The target was a bacterial phosphatidylethanolamine-binding protein.

Target sequence: MEAMKISSPAFAHNQQIPSRYTCDGDDINPPLHIENIPAGTKSLALIVEDPDAPSGLWVHWLLWNIAPHQAEIGENSSPKEAMAGRNDFRRTAYGGPCPPSGSHRYIFRLFALDRLLPLAGGSSKQQLEAAMEGHVLGSAQLIGLYSRQ

Starting nanobody, numbered sequentially along its chain: QVQLQESGGGLVQAGGSLRLSCAASGRTWTIRYVGWFRQAPGKEREFVAAIRLALGSTYDADSVKGRFAISRDNAKNTVYLQMNSLKPEDTAVYYCAALLGTENPRVEEEYDYWGQGTQVTVSS

Predicted structure:
């Protein structure tokens, strides 16, 4: 049996994110593909974050209540019925990589959940993680790298 | 948290020049645009110019086109507004502001952080 997987047609795992999806380009979300979603999944959640930021951890994108059959997230789009949370740019839209120095990791963390979350749009990462606790059926991650200069 | 500090305002004769500075501190890597706005006595605050920090593209109000130039020094986290051929109607308090997203940089309601302002007075 194959584990759940998240990937991108725009960059490979542990490879550079094209500038189009960063502050040096159009600053839009990259396309994502999702495979092998566990049986019993009622929704998906996505957390995109930079653990290498000067402040410790920087949240770029939060989504939840993604349909459990969602195979793709197109570039510059959000899944139809998903809720979006407030990232560290004070927005609910994706904010792209913009590392002040060096190469940073951007981790796209995908979670399969056994329920829809009763969580209002605009909620924080902390609130999303609290709502997910005890409900995760599986997880996967995709890591992109980005450096400026 | 982003802090902005304007400097370089003052009194200048019509036809003269002045250069304003906007120094940013705090989480400066979060800023997408820096904009300049101005408010004359008894008038609403209006857009003057903006720059996209990553790409260097600039946006000017029609009233200042050809006379004002916005520029940046990313190493110093500072944005400049060069004001040439100044007119008495340019008299105002000038504010710099930071926008963290990709919204329209001409729209003041989109900006997240604001400086305290610096007075520019152009005498005839």
């Amino acid at each position: 049996m194959e584990a759940m997987k998240i990937s991108s047609p725009a960059f490979a795992h542990n490879q550079q994110i094209p500038s189009r999806y960063t502050c040096d380009g159009d600053d839009i979300n990259p396309p994502l593909h999702i495979e092998n979603i566990p049986a019993g999944t009622k929704s998906l959640a996505l957390i995109v974050e930079d653990p290498d930021a000067p402040s410790g951890l920087w949240v770029h994108w939060l989504l939840w209540n993604i349909a459990p059959h969602q195979a793709e997230i197109g570039e510059n789009s959000s899944p139809k019925e998903a809720m979006a949370g407030r990232n560290d740019f004070r927005r609910t839209a994706y904010g792209g990589p913009c590392p002040p120095s060096g190469s940073h990791r951007y981790i796209f963390r995908l979670f399969a959940l056994d329920r829809l979350l009763p969580l209002a749009g605009g909620s924080s990462k902390q609130q999303l993680e609290a709502a997910m606790e005890g409900h995760v059926l599986g997880s996967a991650q995709l890591i992109g790298l980005y450096s400026r200069q | 948290q982003v802090q902005l500090q304007e400097s370089g305002g003052g009194l200048v004769q019509a036809g003269g020049s002045l250069r304003l500075s906007c120094a940013a501190s705090g989480r400066t890597w979060t800023i997408r645009y820096v904009g300049w706005f101005r408010q004359a006595p008894g008038k609403e605050r209006e857009f003057v110019a903006a720059i996209r920090l990553a790409l260097g593209s600039t946006y000017d109000a029609d009233s200042v086109k050809g006379r004002f130039a916005i520029s940046r020094d990313n190493a110093k986290n500072t944005v400049y507004l060069q004001m040439n051929s100044l007119k008495p109607e340019d008299t105002a308090v000038y504010y710099c502001a930071a926008l963290l997203g990709t919204e329209n940089p001409r729209v003041e309601e989109e900006y997240d952080y604001w400086g305290q302002g610096t007075q520019v007075t152009v005498s005839s």

All structures and binding effects described here were computed, not measured.

## Mutant 1: p.Leu100Ile and p.Tyr113Ser

Applied to the starting nanobody, the first parent, p.Leu100Ile with p.Tyr113Ser strongly disfavored predicted binding. In the parent's CDR3 loop, Leu100 lay against target Phe89, and Tyr113 hydrogen-bonded to target Arg90. The mutant could not be placed reliably on the target. Serine was probably too short to reach Arg90, and isoleucine branches closer to the backbone than leucine, so either change could have been responsible.

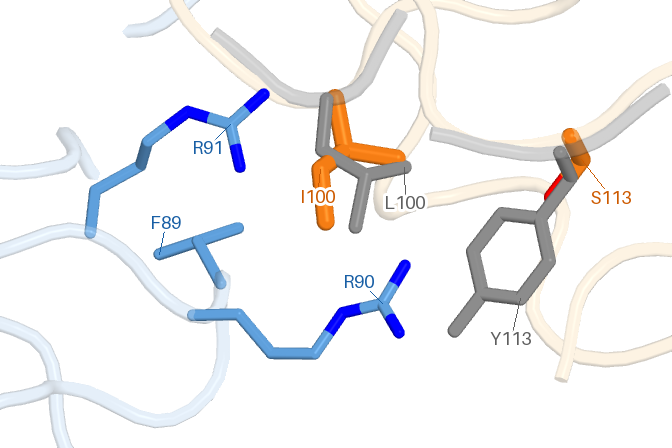
The p.Leu100Ile and p.Tyr113Ser sites beside target Phe89, Arg90 and Arg91, with old side chains gray, new ones orange and target residues blue. These views use one predicted model apiece and draw its polar contacts as dashes; the description keeps to bonds found in a majority of the models.

## Mutant 2: p.Arg32His

Compared with p.Arg32His, the parent was predicted to be by far the better binder. Its CDR1 residue Arg32 formed a salt bridge with target Asp27, hydrogen-bonded to the backbone of target Gly96, and rested against target Cys23 and Phe89. Histidine, shorter and mostly uncharged, probably could not do all three jobs, and no convincing complex emerged.

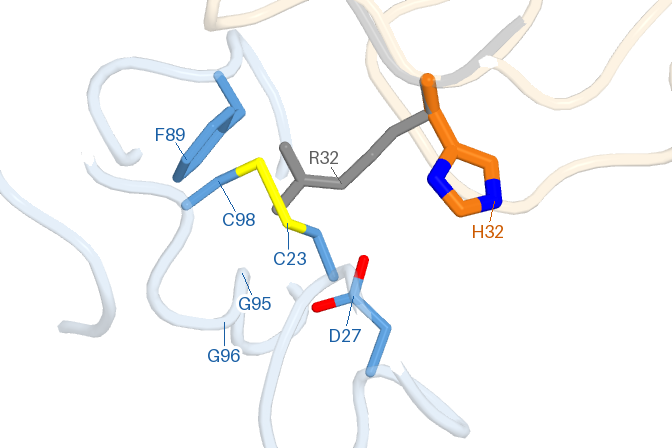
The p.Arg32His mutant laid onto the parent's pose, with target residues including Cys23, Asp27, Phe89 and Gly96.

## Mutant 3: p.Ala54Gly

Against the parent, p.Ala54Gly won on predicted binding and was carried forward. At this CDR2 position, alanine and glycine alike only grazed target Cys23, Asp24 and Arg148. The gains appeared nearby, where binder Arg32 now packed against target Asp27 and binder Leu55 against target Gly25. Removing a methyl group and freeing the backbone may have let the loop settle closer.

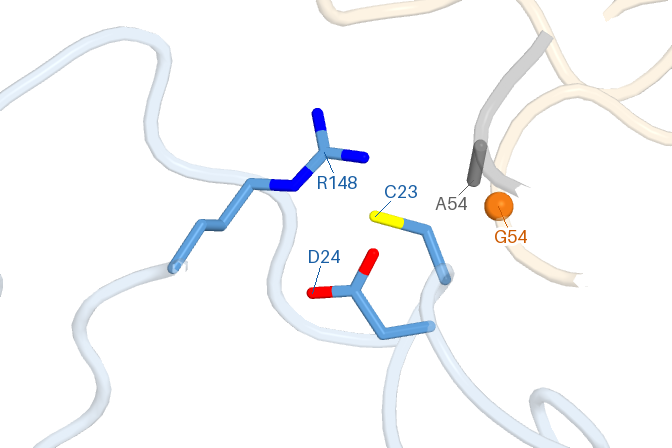
The p.Ala54Gly site with target Cys23, Asp24 and Arg148.

## Mutant 4: p.Val107Ala

The modelled interaction was essentially unaffected by p.Val107Ala, and the parent was kept. Neither side chain at this CDR3 position made lasting contact with the target, which probably explains why trimming it mattered so little.

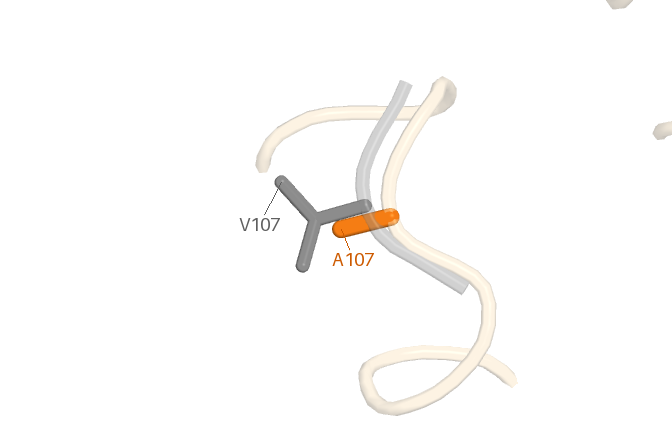
The p.Val107Ala site, with no target residue close enough to draw.

## Mutant 5: p.Trp29Tyr

Introduced into the parent, p.Trp29Tyr produced a loss in predicted binding. In CDR1, Trp29 lay against target Pro54 and Pro100, whereas tyrosine kept only the Pro100 contact. Proline rings pack well on aromatic faces, and tryptophan's double ring was apparently broad enough to span both.

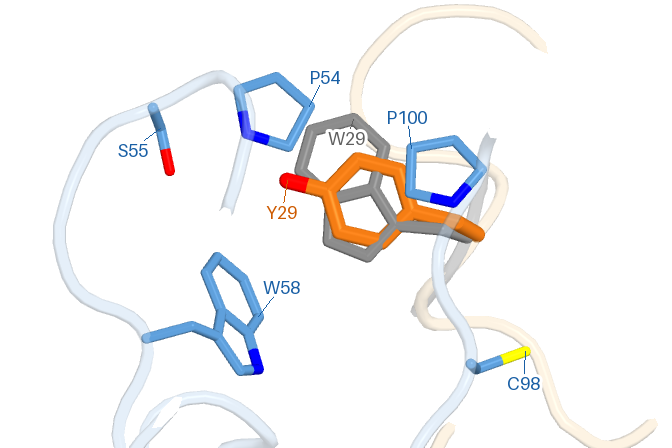
The p.Trp29Tyr site among target Pro54, Ser55, Trp58, Cys98 and Pro100.

## Mutant 6: p.Leu99Ile and p.Tyr113Gly

Applied together, p.Leu99Ile and p.Tyr113Gly heavily disfavored computed binding. In the parent, Leu99 only brushed target Arg91, and Tyr113 now only brushed target Arg90. Such light contacts did not readily explain why the mutant had no dependable pose. Glycine may have loosened the base of CDR3, but its effect was not separated from isoleucine's.

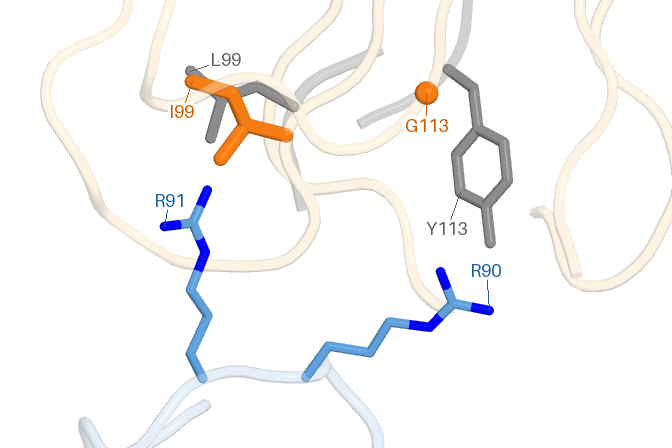
The p.Leu99Ile and p.Tyr113Gly sites with target Arg90 and Arg91.

## Mutant 7: p.Leu99Arg

Against the parent, p.Leu99Arg roughly tied on predicted binding and was not adopted. It put a positive charge near target Arg91, and binder Glu103 stopped packing against that residue. Meanwhile, binder Arg52 gained a hydrogen bond to the backbone of target Cys23, which may have offset those costs.

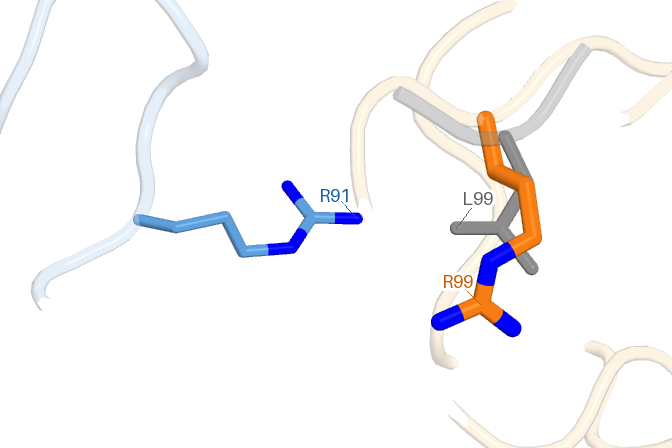
The p.Leu99Arg site with target Arg91.

## Mutant 8: p.Leu55Ser and p.Gly101Thr

The predicted interaction suffered badly with p.Leu55Ser and p.Gly101Thr. The parent's Leu55 covered target Asp24 and Gly25, while its Gly101 skimmed target Arg91. The mutant's placement was uncertain. Serine offers less packing surface, and threonine restricts the backbone more than glycine, so either could have hurt.

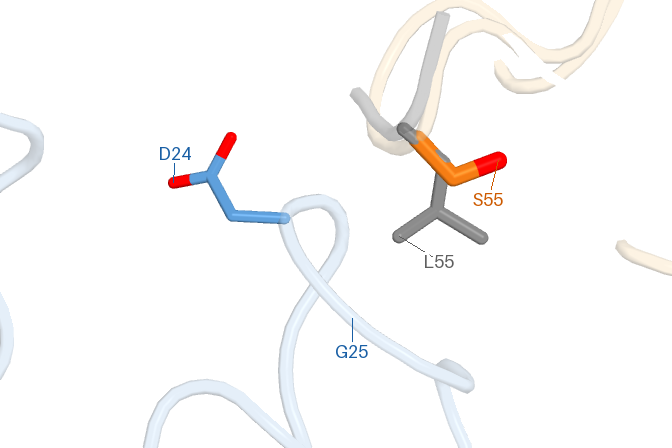
The p.Leu55Ser site with target Asp24 and Gly25.

## Mutant 9: p.Gly101Asn and p.Asp112Thr

Introducing p.Gly101Asn and p.Asp112Thr produced a large loss in predicted binding. The parent's Asp112 formed salt bridges with target Arg90 and Arg91, which neutral threonine cannot do. Losing that charge was a plausible reason why no credible complex was found, although replacing Gly101, at the edge of target Arg91, may also have contributed.

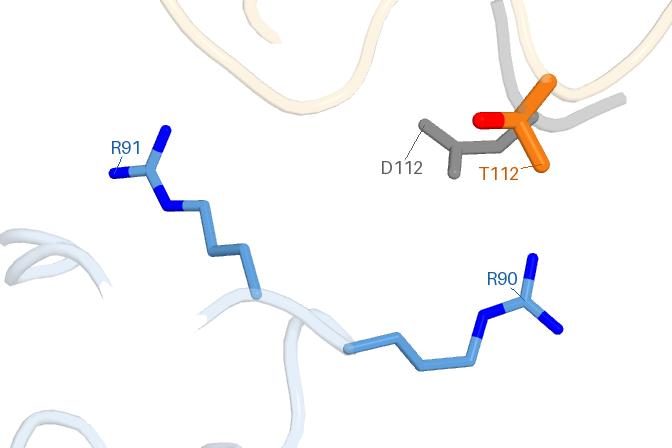
The p.Asp112Thr site with target Arg90 and Arg91.

## Mutant 10: p.Leu99Met

Applied to the parent, p.Leu99Met favored predicted binding, and it joined p.Ala54Gly in the new parent. Methionine, like leucine, made only glancing contact with target Arg91, so the contacts did not explain the gain. Its flexible, unbranched chain may have fitted the base of CDR3 better.

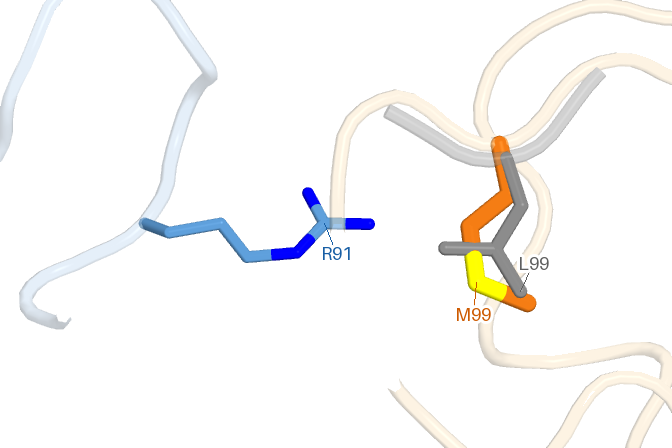
The p.Leu99Met site with target Arg91.

## Mutant 11: p.Gly54Lys and p.Leu100Glu

When p.Gly54Lys and p.Leu100Glu were tried, the parent remained much the better predicted binder. Its Gly54 lightly touched target Cys23 and Asp24, and its Leu100 leaned on target Phe89 and Arg90. The new charges looked complementary to Asp24 and Arg90, yet the mutant had no well-defined pose. Lysine may have crowded a tight spot, or glutamate may have spoiled the nonpolar packing on Phe89.

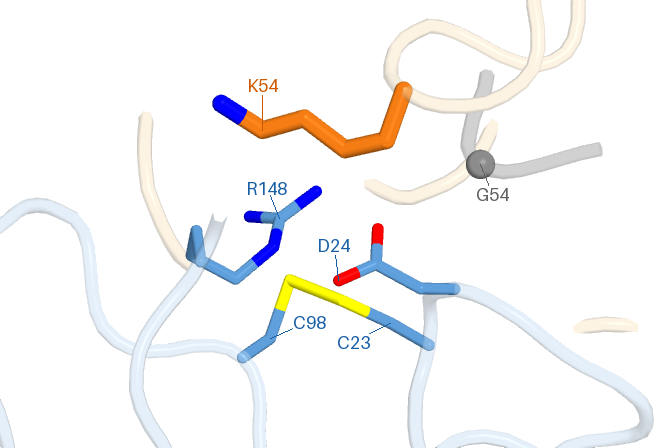
The p.Gly54Lys site with target Cys23, Asp24, Cys98 and Arg148.

## Mutant 12: p.Arg106Gly and p.Val107Ala

Against the parent, p.Arg106Gly with p.Val107Ala won on predicted binding, and both were carried forward. Neither position steadily touched the target before or after, and binder Glu103 even lost its packing and salt bridge with target Arg91, so the contacts left the gain unexplained. Because p.Val107Ala alone had been neutral in an earlier parent, p.Arg106Gly or the combination was the likelier cause, perhaps through a change in the shape or charge of CDR3.

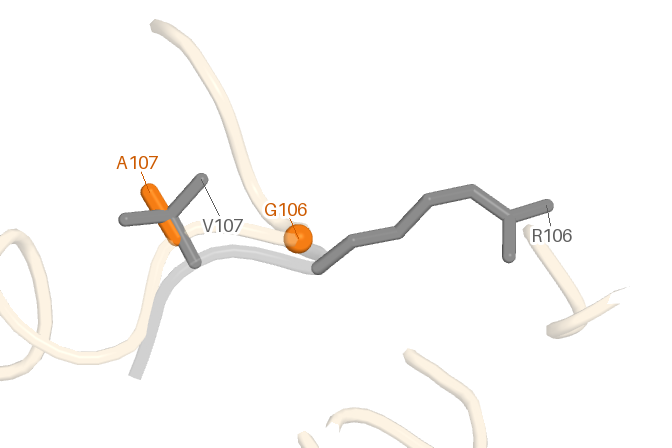
The p.Arg106Gly and p.Val107Ala sites, with no target residue close enough to draw.

## Mutant 13: p.Thr30Ser and p.Tyr113Glu

The modelled interaction benefited from p.Thr30Ser with p.Tyr113Glu, and this mutant became the parent. Binder Thr30 had rested on target Trp58, while Ser30 met both Trp58 and Phe89. Glu113 replaced tyrosine's hydrogen bond and packing at target Arg90 with a salt bridge, a natural match for this basic patch. Elsewhere, binder Trp29 gained contact with target Ser55, and binder Glu103 recovered its packing and salt bridge with target Arg91. Neither mutation was tested alone, so the credit could not be divided.

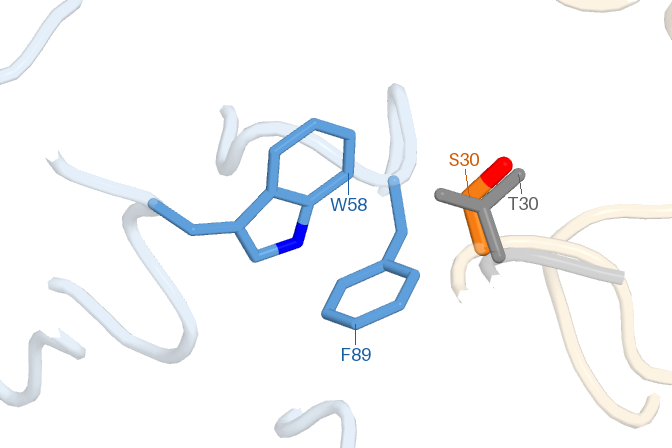
The p.Thr30Ser site with target Trp58 and Phe89.

## Mutant 14: p.Ser30Tyr and p.Leu55Asn

Introduced into the parent, p.Ser30Tyr and p.Leu55Asn produced a steep loss in predicted binding. Tyr30 kept serine's contacts with target Trp58 and Phe89 and added Cys98, but its neighbor Trp29 lost target Ser55 and Trp58. Asn55 also gave up leucine's hold on target Gly25. The bulky tyrosine may have displaced Trp29, while polar asparagine may have been a poor packing substitute.

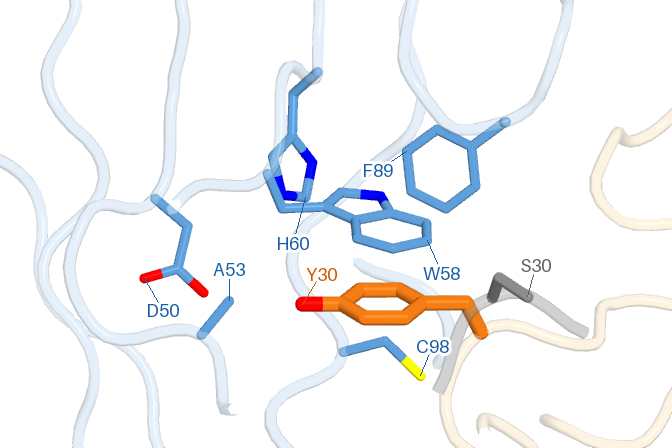
The p.Ser30Tyr site with target residues including Trp58, Phe89 and Cys98.

## Mutant 15: p.Leu55Tyr and p.Leu100Met

Applied to the parent, p.Leu55Tyr with p.Leu100Met strongly disfavored predicted binding. Tyr55 kept leucine's contact with target Gly25 and added packing and a hydrogen bond to target Asp26. Met100 still lay against target Phe89 and Arg90, and binder Trp29 gained target Cys98. Binder Glu103 lost its packing and salt bridge with target Arg91, but mutant 12 had tolerated that, so the contacts did not account for so large a drop.

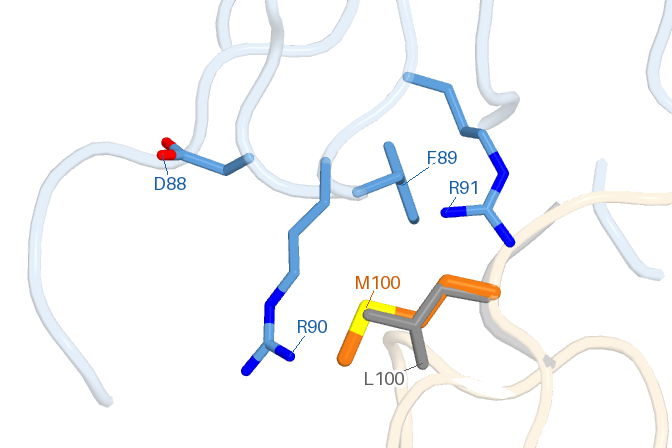
The p.Leu100Met site with target Asp88, Phe89, Arg90 and Arg91.

## The best design

Mutant 13 was the best overall and was predicted to bind far better than the starting nanobody, with a confidently modelled interface. It carried p.Thr30Ser, p.Ala54Gly, p.Leu99Met, p.Arg106Gly, p.Val107Ala and p.Tyr113Glu.

Final sequence: QVQLQESGGGLVQAGGSLRLSCAASGRTWSIRYVGWFRQAPGKEREFVAAIRLGLGSTYDADSVKGRFAISRDNAKNTVYLQMNSLKPEDTAVYYCAAMLGTENPGAEEEYDEWGQGTQVTVSS

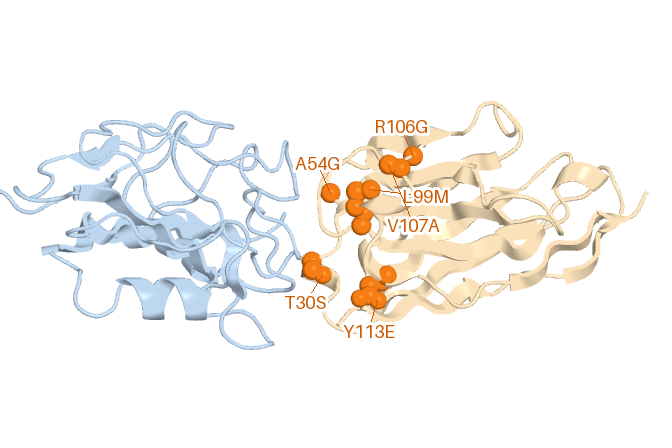
The whole final complex, with the target pale blue, the binder pale orange and side chains that differ from the start as orange spheres.

## What this target wanted

In CDR1, the predictions favored a broad aromatic at position 29, where tryptophan met target Pro54, Ser55, Trp58 and Pro100. They also favored a small residue at 30, beside target Trp58 and Phe89, and arginine at 32 to pair with target Asp27. In CDR2, they favored glycine at 54 and leucine at 55, next to target Gly25. Binder Arg27, Arg52 and Thr102 also made contacts but were never varied.

In CDR3, the favored design had methionine at 99, leucine at 100 against target Phe89 and Arg90, and small residues at the noncontacting positions 106 and 107. Its acidic Glu103, Asp112 and Glu113 engaged the target's Arg90 and Arg91 pair.

The predictions argued most directly against histidine at 32 and tyrosine at 29. On the weaker evidence of paired mutations, they also argued against bulk at 30 or 54, replacing Leu55, Leu100 or Gly101, and putting short, neutral residues at 112 or 113, opposite the target's arginines.